# A nanobody at the strand edges of an Hsp20 protein

The target was an Hsp20/alpha crystallin family protein from Haloglomus: MTDPRHELELYREDDHYLVLAHIDAAPEDIDVKWVDGHLHVAAEHHHEGRTRVTHRDMTFPRAVDDGAITADYNESDDVLEIRLPIVGDRPQSRTVEVGRSE

The starting binder was a nanobody, numbered sequentially along its chain: QVQLQESGGGLVQAGGSLRLSCAASGNIDSSYVMGWYRQAPGKEREFVASINWGGNTNYADSVKGRFTISRDNAKNTVYLQMNSLKPEDTAVYYCAVGGFIYTRRPSSYDYWGQGTQVTVSS

The site comprised the target's Pro27–Trp34 and Asp65–Asp72 stretches, with Leu39, Glu44, Glu75 and Leu80, a surface mixing acidic groups, hydrophobic side chains and exposed backbone. The binder's CDR3 paired with the first stretch, and CDR2 lay against the second.

All structures were computed, and every outcome came from comparing predicted interface scores, not from measurement. Each mutant was built on and judged against the baseline, the best design up to that point.

## CDR3 along the target's Pro27–Trp34 stretch

The first mutant, with leucine in place of Ser30, glutamine in place of Asn58 and glutamine in place of Arg105, was far inferior by the score. It had no reliable pose. The binder's Arg105 had formed salt bridges with the target's Asp31 and Glu44, which neutral glutamine cannot do, although the other edits may also have mattered.

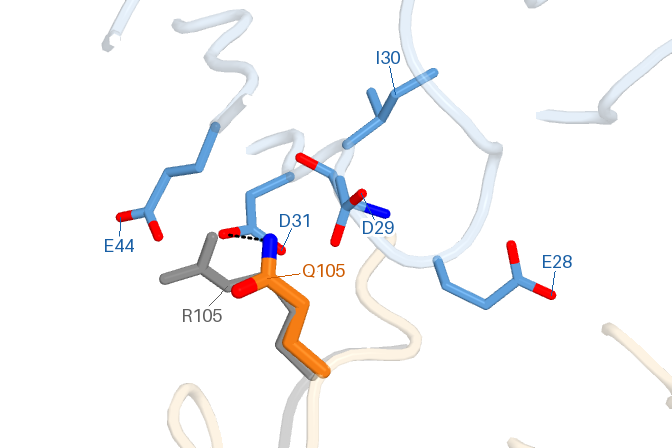
Glutamine in place of Arg105 near target Asp31 and Glu44, with the old side chain gray, the new orange and target residues blue. Throughout, dashed lines are the polar contacts of just the one model drawn; only those that persist from model to model count as bonds in the text.

Arginine in place of Ser30, with valine in place of Ile101, gave an inferior result. Arg30 in CDR1 gained a salt bridge to the target's Asp65. Val101 kept the backbone hydrogen bond to target Val32 but no longer reached Trp34, and that lost packing may have outweighed the new charge pair.

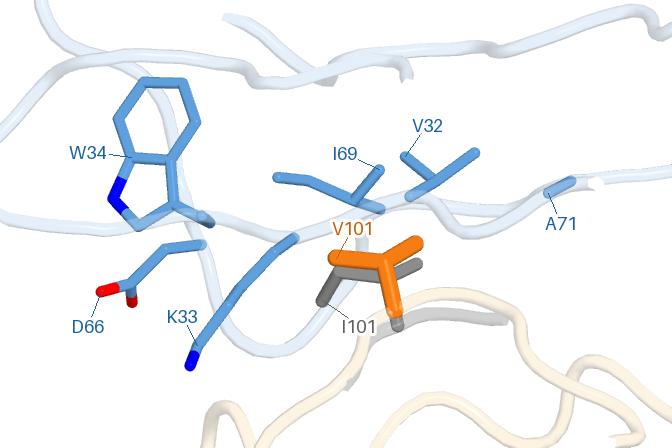
Valine in place of Ile101, with target Val32, Lys33, Trp34 and Ile69.

Lysine in place of Gly99, histidine in place of Thr103 and lysine in place of Arg105 scored as far inferior. No dependable pose emerged. The binder's Thr103 and Arg105 had both engaged target Asp31, so bulky histidine and shorter lysine may together have disturbed that polar cluster.

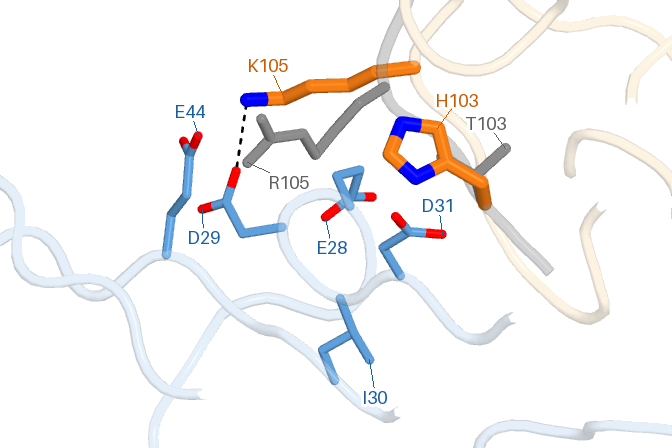
Lysine in place of Arg105 and histidine in place of Thr103, near target Asp31 and Glu44.

Serine in place of Asn56, asparagine in place of Gly99 and leucine in place of Tyr102 proved superior by the score, and all were carried forward. Ser56 preserved the hydrogen bonds to the target's Ala71 backbone and Asp72. Leu102 gave up target Pro27 and Ile30 but kept its backbone bond to Val32 and its packing on Val32 and Ala71, suggesting that an aliphatic side chain sufficed there. No single edit could be credited.

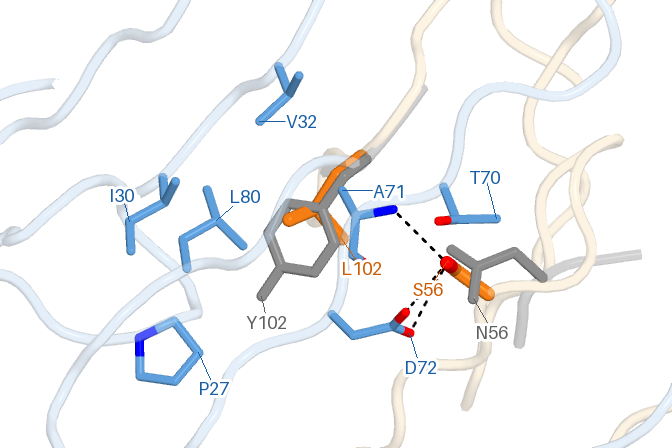
Leucine in place of Tyr102 and serine in place of Asn56, with target Val32, Thr70, Ala71 and Asp72.

## CDR1 and CDR2 beside the target's Asp65–Asp72 stretch

With glycine in place of Ser31 and serine in place of Gly98, the mutant was far inferior. Neither position made substantial contact, so the cause was unclear. Elsewhere, the binder's Lys64 lost a salt bridge to target Glu75 and its Arg105 stopped packing on Glu44, perhaps reflecting a shifted pose.

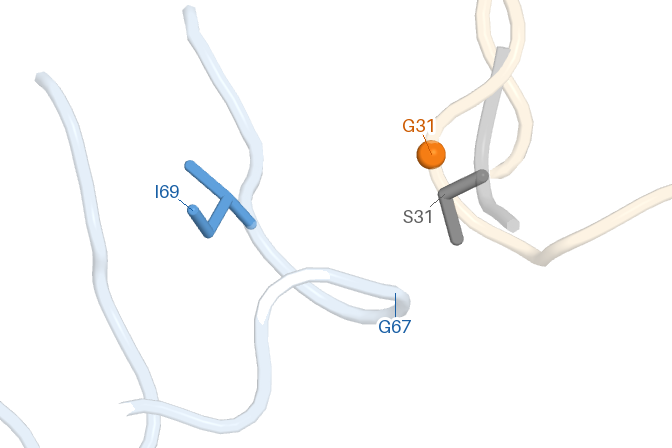
Glycine in place of Ser31 near target Gly67 and Ile69, with the old binder laid onto the new pose.

Tryptophan in place of Ile51 and proline in place of Ile101 were together far inferior by the score. The complex could not be modelled with confidence. Proline lacks an amide hydrogen and restricts the backbone, so it probably disrupted pairing with target Val32. Ile51 had made no steady contact, but tryptophan may have crowded the nanobody's own fold.

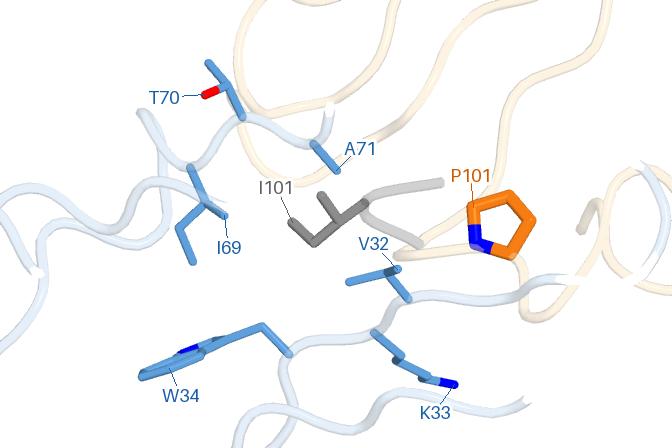
Proline in place of Ile101 near target Val32 and Trp34, with the mutant laid onto the earlier pose.

Threonine in place of Ile51 and tyrosine in place of Thr57 left the score essentially unchanged, and the baseline stood. Binder position 51 remained out of steady contact, and position 57 only grazed target Asp72, which may explain the tolerance.

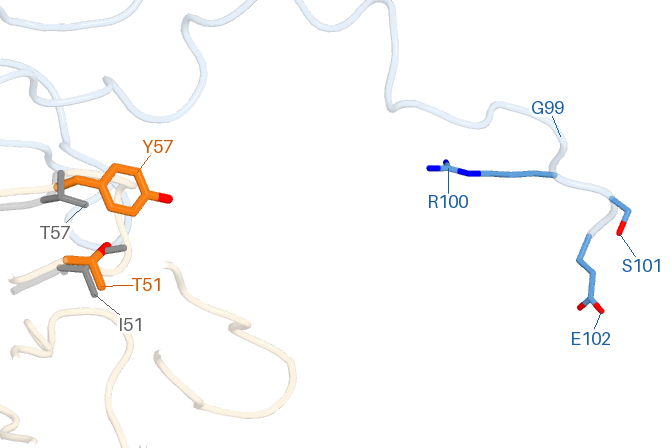
Tyrosine in place of Thr57 and threonine in place of Ile51, with the target's Gly99 to Glu102.

A mutant combining arginine in place of Ser30, glycine in place of Ser31 and valine in place of Ile101 was inferior. Again Arg30 paired with target Asp65 while Val101 fell short of Trp34. The repetition suggested that this hydrophobic patch suited isoleucine's extra carbon.

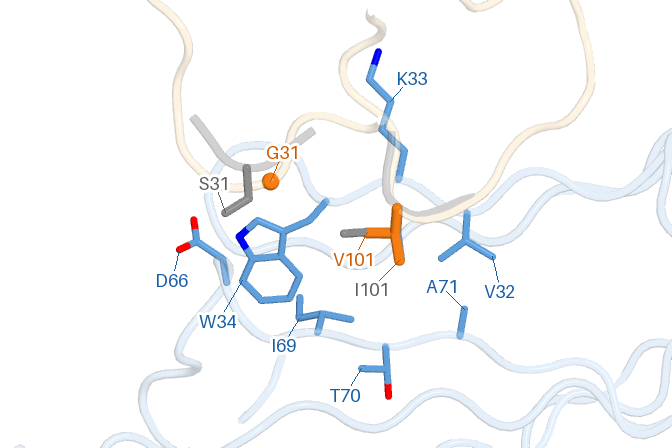
Valine in place of Ile101 and glycine in place of Ser31, with target Val32, Trp34 and Asp66.

Histidine in place of Ser31, threonine in place of Ser56 and lysine in place of Phe100 yielded a far inferior mutant. Its placement was uncertain. The binder's Phe100 had rested on target Asp31 and Lys33, where lysine would bring like charges close to one another. Threonine's branch might also have crowded the hydrogen bonds of binder position 56.

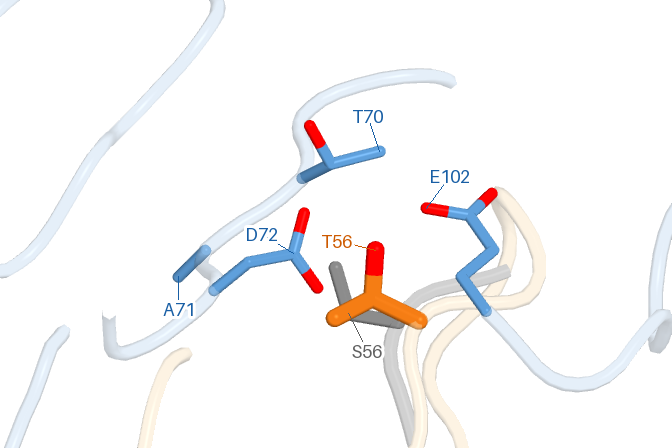
Threonine in place of Ser56 near target Thr70, Ala71 and Asp72, with the mutant laid onto the earlier pose.

Arginine in place of Ser30, paired with glycine in place of Trp53, was superior by the score and became the baseline. Arg30 bridged to target Asp65 and lay against Gly67, this time with the binder's Ile101 intact. Trp53 had only brushed target Gly67, so little contact was sacrificed. The salt bridge was a plausible source of the gain, though removing the bulky ring may have helped.

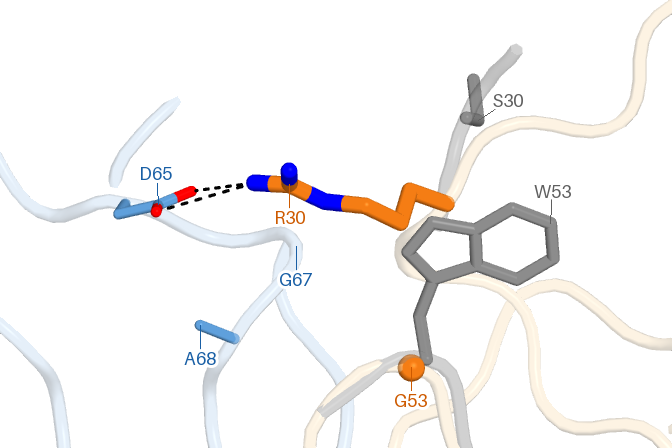
Arginine in place of Ser30 and glycine in place of Trp53 near target Asp65 and Gly67, with the old binder laid onto the new pose.

## Around the target's Asp31 and Lys33

Valine in place of Asn58 and isoleucine in place of Asn99 made the design far inferior, with no trustworthy pose. The two asparagines had only skimmed the target, at Ala71 and at Lys33 and Trp34 respectively, so lost contacts did not explain the fall.

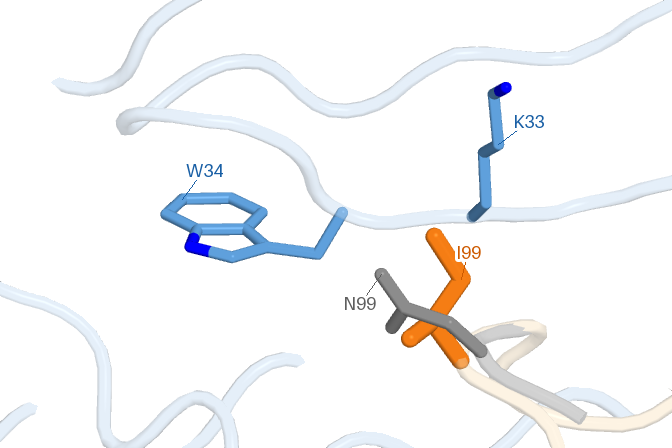
Isoleucine in place of Asn99, beside target Lys33 and Trp34.

Glutamate in place of both Asn99 and Phe100, with valine in place of Arg104, was also far inferior by the score. The prediction settled on no convincing arrangement. The edits removed an aromatic ring from target Asp31 and Lys33 and a long side chain from Pro27 and Glu28. They also made CDR3 more negative, probably a poor match for this acidic surface.

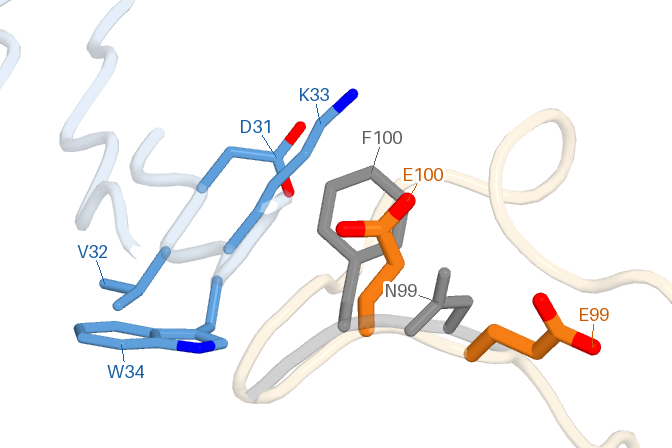
Glutamate in place of Phe100 and Asn99, near target Asp31, Lys33 and Trp34.

Aspartate in place of Gly54, leucine in place of Phe100 and tryptophan in place of Ser108 produced a far inferior score. No pose was credible. The binder's Gly54 had run alongside target Gly67 to Thr70, perhaps leaving little room for a side chain, while leucine lacked phenylalanine's flat face and tryptophan added bulk near target Asp31.

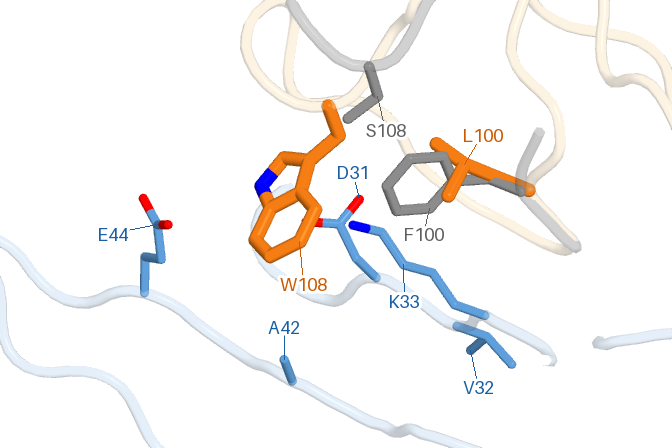
Leucine in place of Phe100 and tryptophan in place of Ser108, near target Asp31, Lys33 and Glu44.

The mutant with arginine in place of Ser31, isoleucine in place of Ser56 and lysine in place of Arg105 was far inferior. Arg31 merely packed on target Asp66. Ile56 kept its contact with target Thr70 but lost the hydrogen bonds to Ala71 and Asp72, a likely cost. Lys105 retained the salt bridges to target Asp31 and Glu44, so keeping that charge did not by itself preserve the score.

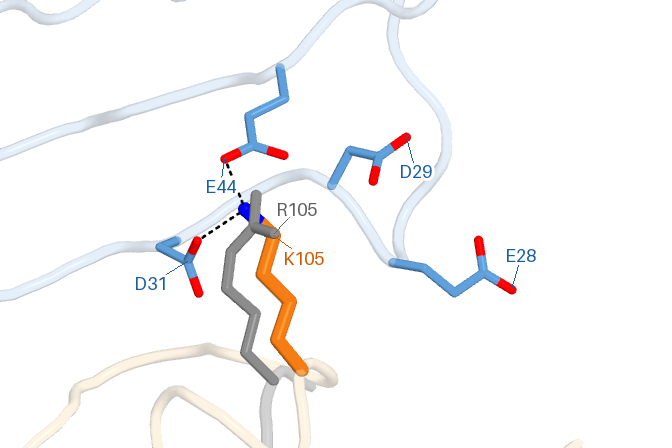
Lysine in place of Arg105, with target Asp29, Asp31 and Glu44.

## The Gly67 loop and the neighboring strands

Glycine in place of Ser31 and leucine in place of Val33 were superior by the score, and both joined the baseline. The contacts offered no explanation: Gly31 only grazed target Asp66 and Gly67, and Leu33 made no steady contact. Glycine at 31 had also appeared in inferior mutants, so any benefit from it presumably depended on context.

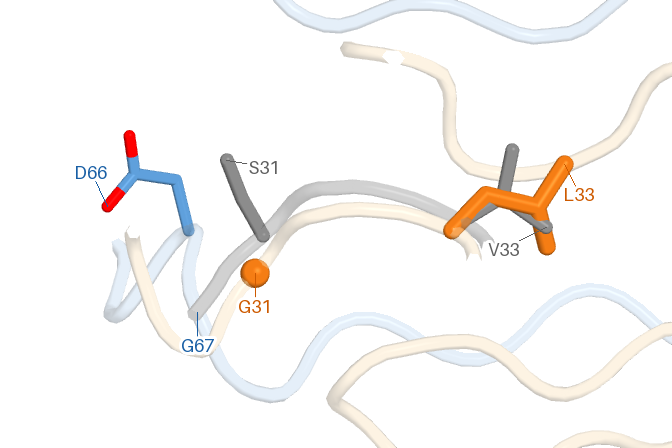
Glycine in place of Ser31 and leucine in place of Val33, with target Asp66 and Gly67.

Serine in place of Gly54 with isoleucine in place of Arg105 came out far inferior. The pose was unresolved. Isoleucine could not pair with the target's Asp31 and Glu44, and serine added a side chain beside its Gly67 loop; either could have been responsible.

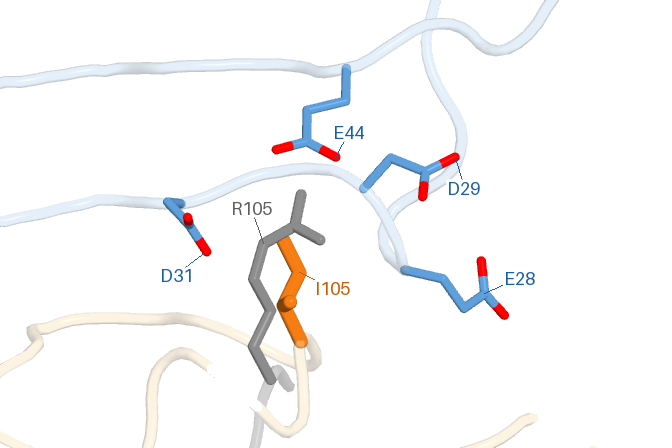
Isoleucine in place of Arg105, near target Asp31 and Glu44.

Asparagine in place of Gly54 and threonine in place of Ile101 were far inferior by the score, again without a secure pose. Threonine, shorter and more polar than isoleucine, probably suited the target's Val32, Trp34 and Ile69 poorly, though the loss of the binder's glycine could have contributed.

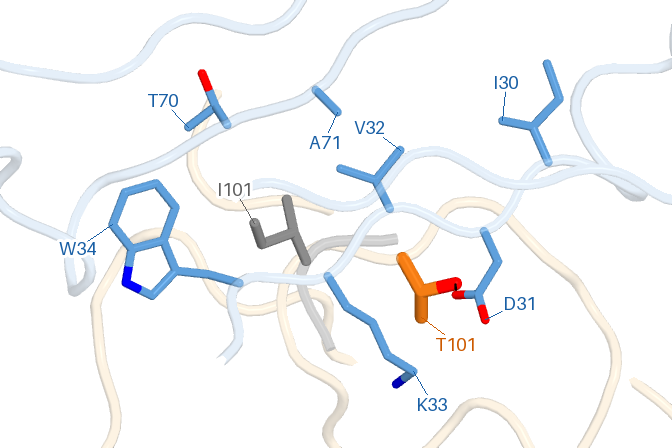
Threonine in place of Ile101, near target Val32, Lys33 and Trp34.

## The assembled interface

The best design carried Arg30, Gly31, Leu33, Gly53, Ser56, Asn99 and Leu102: QVQLQESGGGLVQAGGSLRLSCAASGNIDRGYLMGWYRQAPGKEREFVASINGGGSTNYADSVKGRFTISRDNAKNTVYLQMNSLKPEDTAVYYCAVGNFILTRRPSSYDYWGQGTQVTVSS

It was far superior to the starting nanobody by the score, and its interface was predicted with confidence.

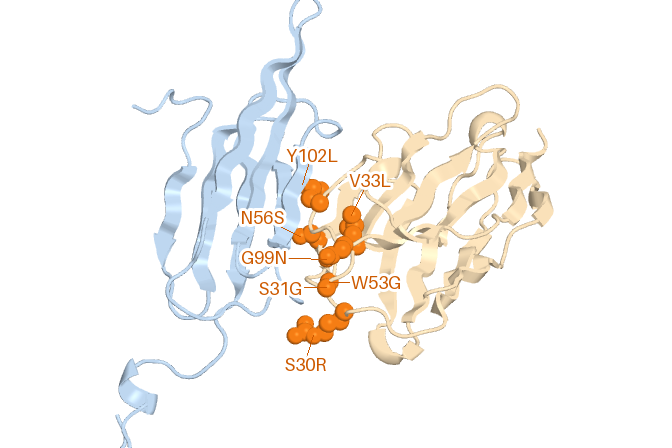
The whole final complex, with the target pale blue, the binder pale orange and side chains that differ from the start as orange spheres.

The predictions favored a CDR3 that paired its backbone with target Val32 through binder positions 101 and 102. Isoleucine at 101 reached target Trp34 and Ile69, leucine at 102 covered Val32 and Ala71, and phenylalanine at 100 lay on Lys33. Around this center, the favored binder offered Thr103 to target Asp31, Arg105 to Asp31 and Glu44, Arg104 to Pro27 and Glu28, and Arg30 to Asp65. In CDR2, Asn52 bonded to the target's Ile69 backbone, and a small polar residue at 56 served Ala71 and Asp72.

The predictions argued against shortening Ile101 or substituting proline, replacing Phe100 or Arg105, giving Gly54 a side chain, placing a branched residue at 56, or adding acidic residues to CDR3. Because every mutant combined edits, these preferences remained inferences, firmest where different substitutions at one position pointed the same way.